# A nanobody interface on YhbY

A helix-borne histidine, with aliphatic side chains and acidic residues nearby, is the most distinctive residue at this site on the bacterial ribosome assembly RNA-binding protein YhbY. The binder is a nanobody. All structures and changes in binding described here come from computation, with nothing measured.

Target sequence: MLTTKQTVKLRSMAMNLKDIFQVGKEGLSHNIIKGIRDAIEAHELVKISVLKTVETPIKEIALDIASQTNSQLVQIIGRNIVLYRASKKRIIKF

Starting nanobody: QVQLQESGGGLVQAGGSLRLSCAASGSISSGYSRGWYRQAPGKQREFVAISAPKGKYYAGSVKGRFTISRDNAKNTVYLQMNSLEPEDTAVYYCNVRQGVKQYWGQGTQVTVSA

Modelled complex:
């Protein structure tokens, strides 16, 4: 579980990140979830975009992604979702 | 510091093909992801494809038409673009990322005429 201090630091780091996936009408397919999981393992902190054509509320999608990728939801900014999970490499230090 | 240089852009008619290359200089660890983004005039830069250590992933609009590949020995990532359409017209950017560190190329113009 992230502390408030850790969350604030992660949000600051995420400000300059570009999103690396787009969740579209096909929703949370096995391939997109695997891709997000792999990206989180490689980078620890990732930003995902959700296309405007997706009718599901952004918060519901964000919680679903976090659950399926075993990651923590750091922030929702508009239609962007920021996720975090520490890896064996400990790339991000607190 | 990593420097990225794209090449292979140009003018092509709809239905045609192009292959983009992105050569990296400097040290890149094995855990990095390499990808392609594009930006059309007046639009935001959008994700196209990514080659991560464990797999390859594509935007829905290019899936089945574009193929990303990498040659780790040459520090190069490629984007094979087939069945090009006018809506693929954009500046294509190479991206390399590990953690919160990321590097961008200067971009290469792809123009697809009707």
């Amino acid at each position: 579980m992230l502390t408030t201090k850790q969350t604030v630091k992660l949000r600051s780091m995420a400000m300059n990140l570009k999103d690396i996936f787009q969740v579209g009408k096909e929703g949370l397919s096995h391939n997109i979830i695997k891709g997000i999981r792999d990206a989180i393992e490689a980078h620890e902190l990732v930003k995902i975009s959700v296309l405007k054509t997706v009718e599901t509320p952004i918060k519901e999608i964000a919680l679903d992604i976090a659950s399926q990728t075993n990651s923590q939801l750091v922030q929702i900014i508009g239609r962007n979702i920021v996720l975090y999970r520490a890896s064996k490499k400990r790339i991000i230090k607190f | 510091q990593v420097q990225l240089q794209e090449s292979g852009g140009g003018l092509v008619q709809a239905g045609g093909s192009l292959r983009l290359s992105c050569a990296a200089s400097g040290s890149i660890s094995s855990g990095y992801s390499r990808g392609w983004y594009r930006q059309a005039p007046g639009k935001q830069r959008e994700f196209v494809a990514i080659s991560a250590p464990k797999g390859k992933y594509y935007a829905g609009s290019v899936k089945g038409r574009f193929t990303i590949s990498r040659d780790n020995a040459k520090n190069t990532v490629y984007l094979q673009m087939n069945s090009l359409e006018p809506e693929d017209t954009a500046v294509y950017y190479c991206n390399v990322r590990q953690g919160v560190k990321q590097y961008w190329g200067q971009g290469t113009q792809v123009t697809v005429s009707a």

Numbering runs sequentially along each chain and follows no antibody scheme. Every change is in the nanobody, and each variant is built on the best design so far, called the baseline.

At the start, the nanobody's S33, R97 and G99 meet that histidine, target H43. Its CDR2 lies against the helix bearing target K34 and D38, while framework residues Y37, R45, F47 and W104 cover the target stretch from K18 to F21.

## The contacts around H43 and D38

When it comes to K54Y, R97P and V100K, predicted binding gets worse. In the baseline, K54 rests on target D38, V100 on target M13, and R97 on target L17 and H43, with a hydrogen bond to the L45 backbone. Proline cannot match arginine's reach, and lysine brings charge to a nonpolar contact. The variant has no reliable placement, however, so these explanations are tentative.

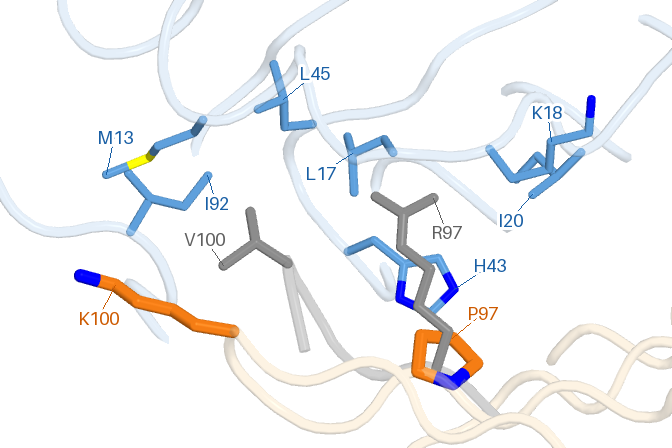
R97P and V100K are overlaid on the earlier pose near target M13, L17 and H43, with old side chains gray, new ones orange and target residues blue. These views use one predicted model apiece and draw its polar contacts as dashes; the discussion ignores those that don't recur across predictions.

Following I50V and G99Y, modeled binding is reduced. I50 in CDR2 only grazes target I20 and F21, while G99 in CDR3 hydrogen-bonds through its backbone to target H43. A large ring might disturb that approach, but the new complex is too uncertain to tell.

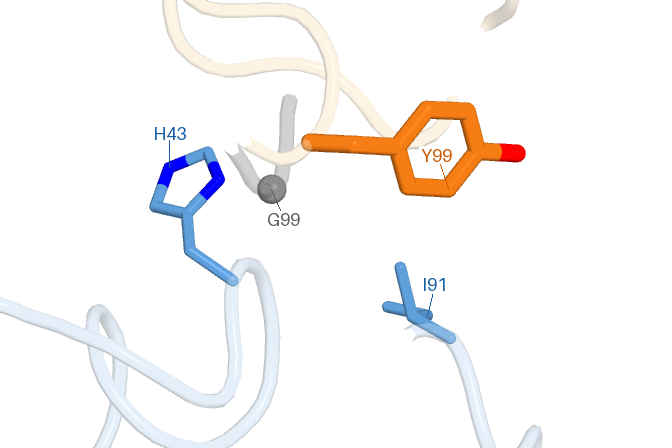
G99Y is shown with target H43 and I91.

Relative to the baseline, Y57D, R97Q and Q98W lower predicted affinity. Y57 in CDR2 lies against target F21 and G35 and hydrogen-bonds to K34 and D38. Aspartate removes the ring and could put negative charge near D38. Glutamine shortens position 97, and tryptophan replaces a residue that just brushes target H43. Where the new side chains settle is unresolved.

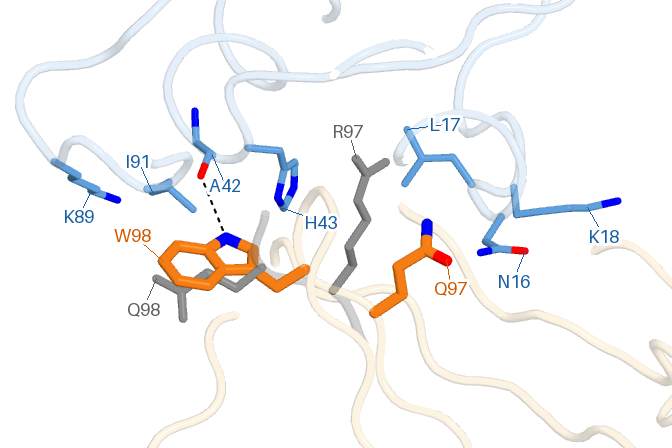
R97Q and Q98W are shown with target L17, H43 and I91.

Modeling suggests that G31L, Y57R and R97A loosen binding. G31 in CDR1 has no stable contact to lose. The likelier costs are the Y57 ring and nearly all of the R97 side chain, which reaches target L17 and H43, though no trustworthy pose confirms this.

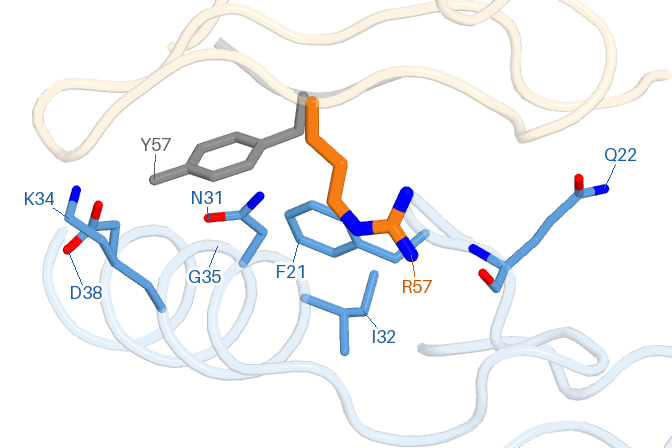
Y57R is overlaid on the earlier pose beside target F21, K34, G35 and D38.

The variant with S33R, Y57L and G99V is predicted to be affinity-lowering. It enlarges both small residues that hydrogen-bond to target H43, and leucine cannot make the hydrogen bonds of Y57 to target K34 and D38. Any of these could matter, and the binding geometry remains uncertain. The starting design is still the baseline.

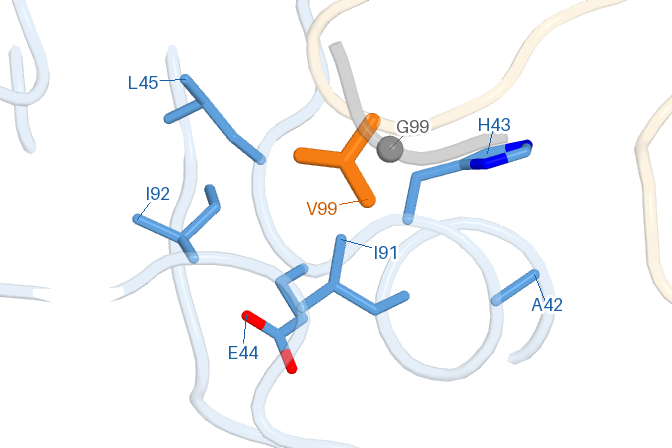
G99V is overlaid on the earlier pose near target A42, H43 and I91.

## The helix face from K34 to A42

Here G31P and A52V are examined, and predicted binding is greatly enhanced. A52 in CDR2 has no lasting contact, whereas valine reaches target D38 and A42, plausibly filling a gap against the helix. P31, like the glycine before it, makes no stable contact, though it may stiffen CDR1. The nanobody's Q102 also gains a hydrogen bond to the target K18 backbone. The changes share the credit, and both enter the baseline.

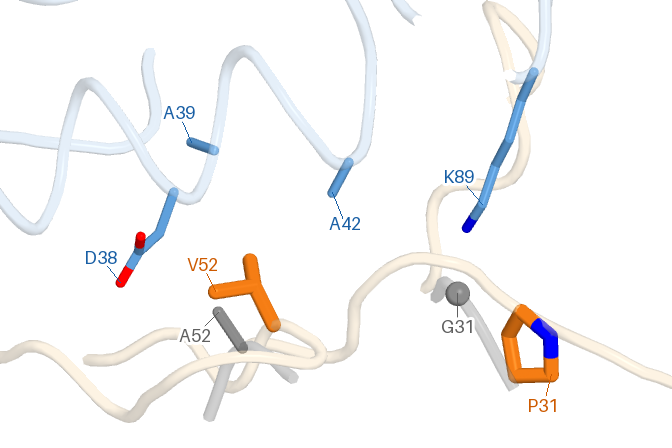
A52V and G31P are shown with target D38, A39, A42 and K89.

With K54G, Y57F and R97H, predicted binding gets much worse. In this baseline K54 forms a salt bridge with target E41, which glycine cannot make. Phenylalanine lacks the hydroxyl for bonding to target K34 and D38, and histidine may fall short of the target L45 backbone that R97 reaches. These losses are inferred, as the variant finds no dependable pose.

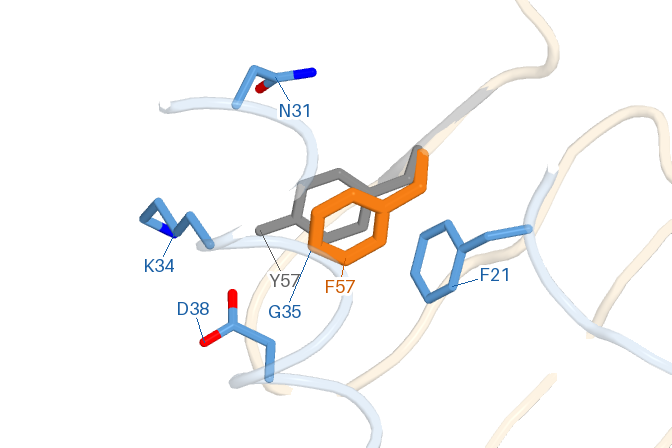
Y57F is overlaid on the earlier pose beside target F21, K34 and D38.

After V52I and Y57W, modeled binding is sharply reduced. I52 touches target D38 and A39 in place of D38 and A42. W57 keeps target F21 and G35 and adds N31 and I32, but gives up the hydrogen bonds to K34 and D38. The nanobody's I50 also loses contact with F21. Extra bulk seems a poor exchange for tyrosine's polar contacts, although the isoleucine may contribute.

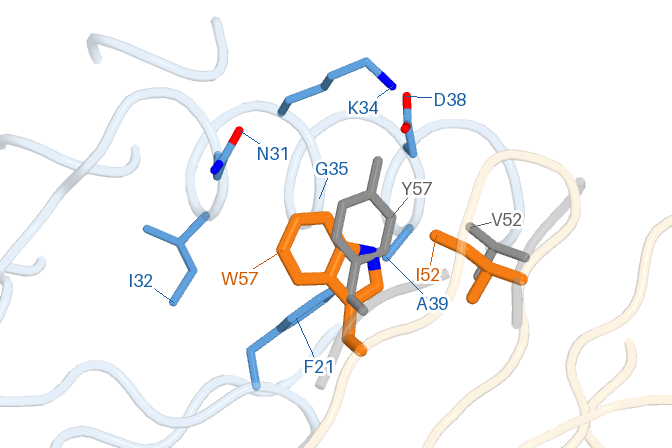
Y57W and V52I are shown with target F21, N31, K34, D38 and A39.

## The loops around A42, H43 and I91

Against the baseline, Y57S, R97K and G99S lower predicted affinity substantially. Serine keeps a hydroxyl at 57, but without the ring it probably cannot span target F21, K34 and D38. Lysine keeps the charge at 97 with fewer hydrogen-bonding options, and S99 adds a side chain where glycine skims target H43 and I91. The resulting arrangement is unclear.

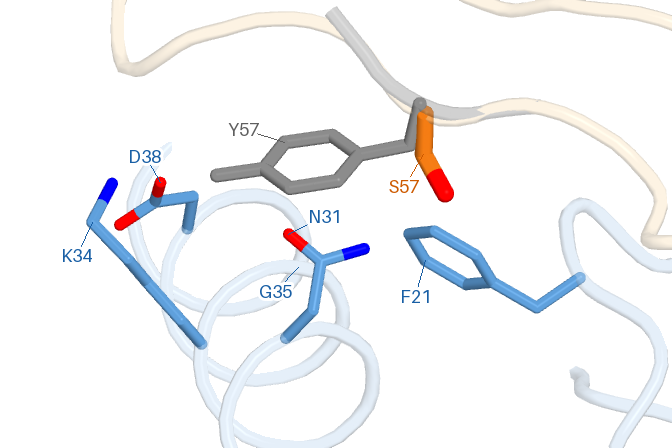
Y57S is overlaid on the earlier pose near target F21, K34 and D38.

The computation suggests that P53K, R97K and Q98K loosen binding greatly. P53 sits against target A42 and may help shape CDR2, a role a flexible lysine would fill poorly. R97 again gives way beside target L17 and H43, while Q98 has no regular partner. Without a credible pose, the cause stays open.

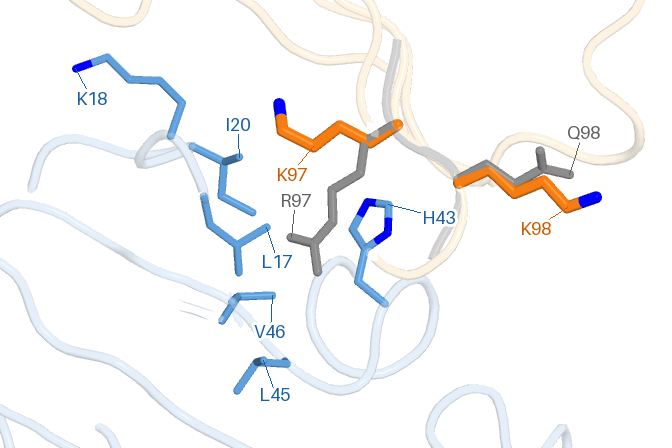
R97K and Q98K are overlaid on the earlier pose near target L17, I20 and H43.

The variant carrying Y32N, A59F and G99F comes out as affinity-lowering in the prediction. F59 firms up a faint contact with target Q22, and F99 lies against target I91 and I92. Position 32 in CDR1, however, loses its contact with I91 and only grazes target H43. The added rings may not make up for the lost tyrosine, or F99 may strain CDR3.

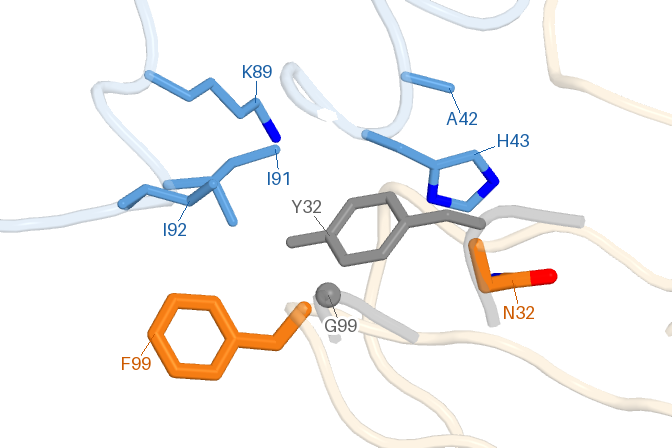
G99F and Y32N are shown with target H43, I91 and I92.

## The patch formed by L17, I20 and H43

The next changes are G55K, Y58F and R97Y, and predicted binding is enhanced by them. Y97 preserves arginine's contacts with target L17, H43 and the L45 backbone and adds I20, so an uncharged ring plausibly suits this largely nonpolar patch. K55 trades a slight touch on target D38 for a position near the like-charged K34, and F58 just brushes target N31.

The framework contacts shift too. Y37 moves from target K18 and D19 to I20, and R45 stays against K18 but loses its backbone hydrogen bond there. All three changes are carried forward.

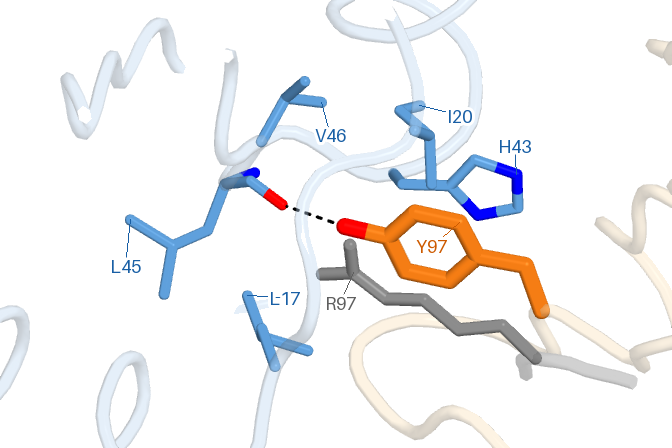
R97Y is shown with target L17, I20, H43 and L45.

As for K55G, Y97L and Q98K, predicted binding gets better. Restoring G55 removes the likely repulsion from target K34. L97 holds target I20 and H43 while letting go of L17 and the L45 hydrogen bond, so that bond appears dispensable. K98, like the glutamine, hardly meets H43. Elsewhere, the nanobody's F47, V52 and K54 gain contacts with target Q22, A39 and D38, respectively. No single change can be credited, and this variant becomes the baseline.

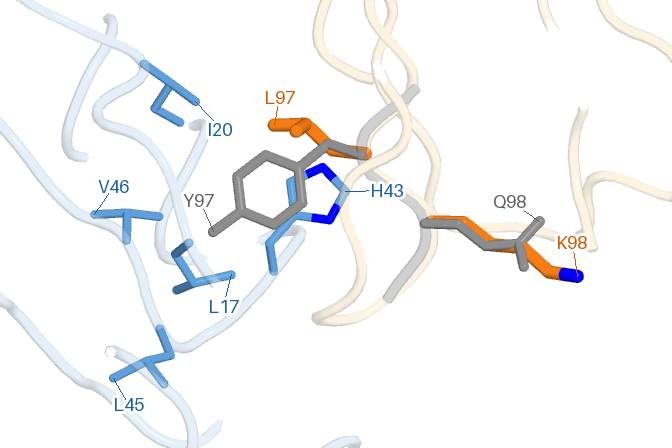
Y97L and Q98K are shown with target L17, I20 and H43.

Following P53F, L97R and V100Y, modeled binding drops steeply, and the nanobody cannot be placed with confidence. Large rings replace the compact residues against target A42 (P53) and target M13 and I92 (V100). Arginine returns charge to the I20 and H43 contact, but earlier baselines accommodate it, so crowding by the rings is a plausible suspect.

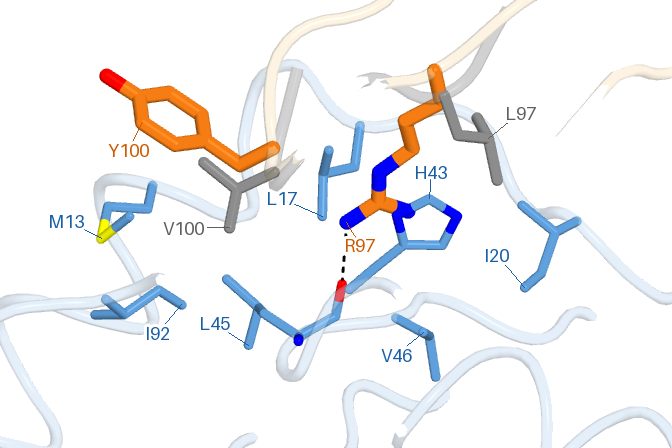
L97R and V100Y are shown with target M13, I20, H43 and I92.

P31T, F58L and L97I keep predicted affinity about at baseline. I97 touches target I20 and H43 just as leucine does, and position 58 has no stable contact before or after. P31 by now rests on target A42, K89 and I91, whereas threonine only skims H43 and K89. A new contact between the nanobody's I50 and target I20 may offset that loss. The baseline is retained.

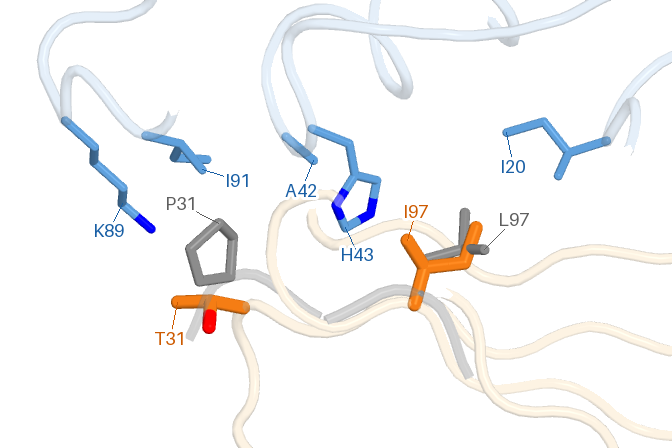
P31T and L97I are shown with target I20, A42, H43, K89 and I91.

## CDR3 and CDR1 beside K89 and I91

The modeled complex suggests that L97Y and G99D loosen binding. Y97 regains target L17 and the L45 hydrogen bond, and the nanobody's I50 picks up target I20. D99, though, loses the backbone hydrogen bond to target H43 and only grazes I91, while the nanobody's P31 leaves target A42 and I91. Since an earlier baseline accommodates Y97, aspartate is the likelier cause.

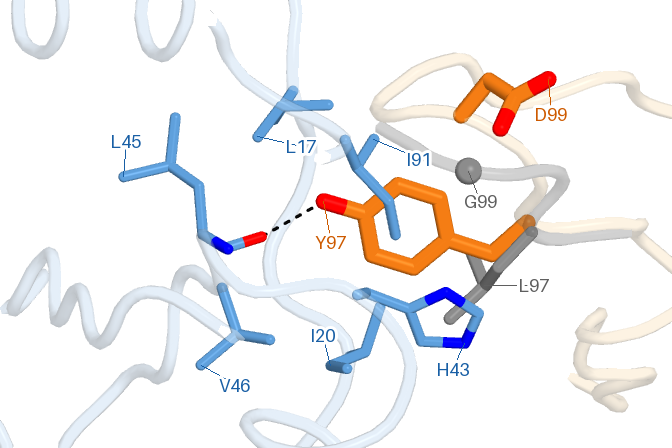
L97Y and G99D are shown with target L17, H43, L45 and I91.

The variant with S30D, N95W and G99N is predicted to be strongly affinity-lowering. D30 loses serine's faint contact with target K89, despite the complementary charge. W95 sits more fully against target I20 than asparagine does, and N99 keeps the backbone bond to target H43 while adding I91. The nanobody's Y37 gains a hydrogen bond to the target D19 backbone, but its P31 loses target A42, K89 and I91. CDR1 may be displaced, although the contacts do not fully explain so large a drop.

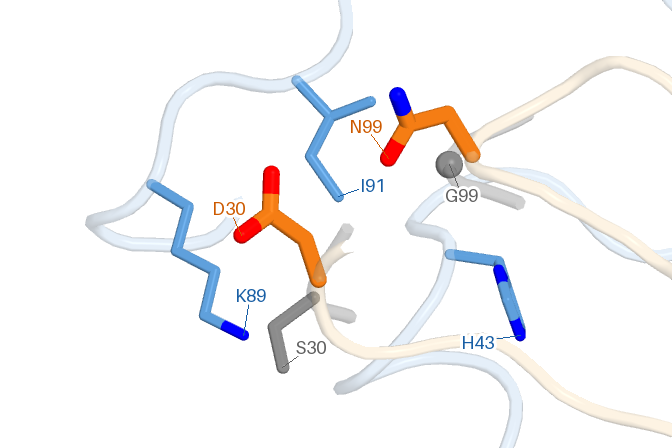
G99N and S30D are shown with target H43, K89 and I91.

Here L97F, G99N and V100I are examined, and computed binding is diminished. F97 adds target L17 to I20 and H43, I100 keeps target M13 and I92, and N99 again bonds to H43 and touches I91. The nanobody's I50 and Y57 gain target I20 and F21, respectively, yet P31 again loses target A42 and I91. A side chain at 99 may compete with CDR1 for room near I91.

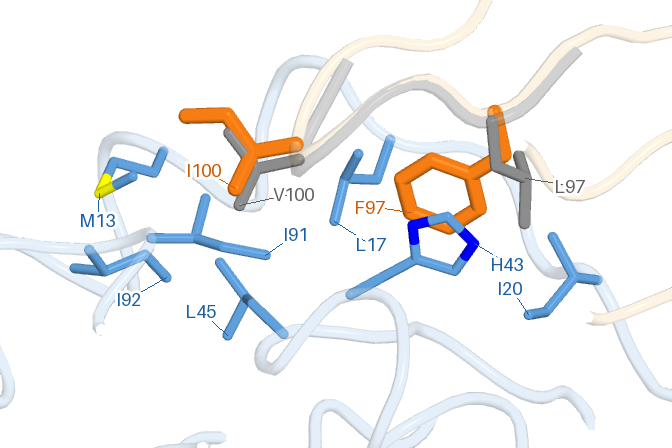
V100I and L97F are shown with target M13, L17, I20, H43 and I92.

## The whole interface

The best design overall is the baseline reached with K55G, Y97L and Q98K. It differs from the start by G31P, A52V, Y58F, R97L and Q98K. It is predicted to bind far better, and its interface is modeled with confidence.

Final nanobody: QVQLQESGGGLVQAGGSLRLSCAASGSISSPYSRGWYRQAPGKQREFVAISVPKGKYFAGSVKGRFTISRDNAKNTVYLQMNSLEPEDTAVYYCNVLKGVKQYWGQGTQVTVSA

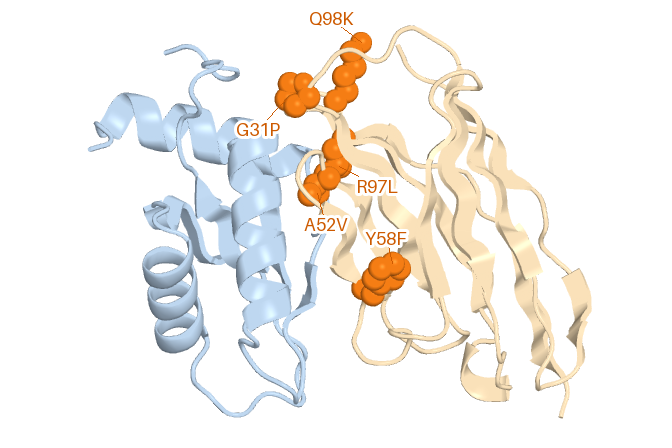
The final complex is shown with the target pale blue, the nanobody pale orange and side chains that differ from the start as orange spheres.

Around target H43, the predictions favor small hydrogen-bonding partners, S33 and G99, and a hydrophobic residue at nanobody position 97 that also reaches target I20. Leucine serves there, and isoleucine appears comparable. Along the helix they favor compact V52 and P53 against target A39 and A42, K54 paired with target E41, and the ring and hydroxyl of Y57 at target K34, G35 and D38.

The nanobody's P31 and V100 supply modest nonpolar side chains near target I91, I92 and M13. Its Y37, R45, F47, Q102 and W104, never varied, hold the target stretch from L17 to Q22.

The predictions argue against replacing Y57 or G99, adding bulk at 53 and, more tentatively, placing positive charge at 55 near target K34. Each of these is tested only alongside other changes, so they are trends and not isolated effects.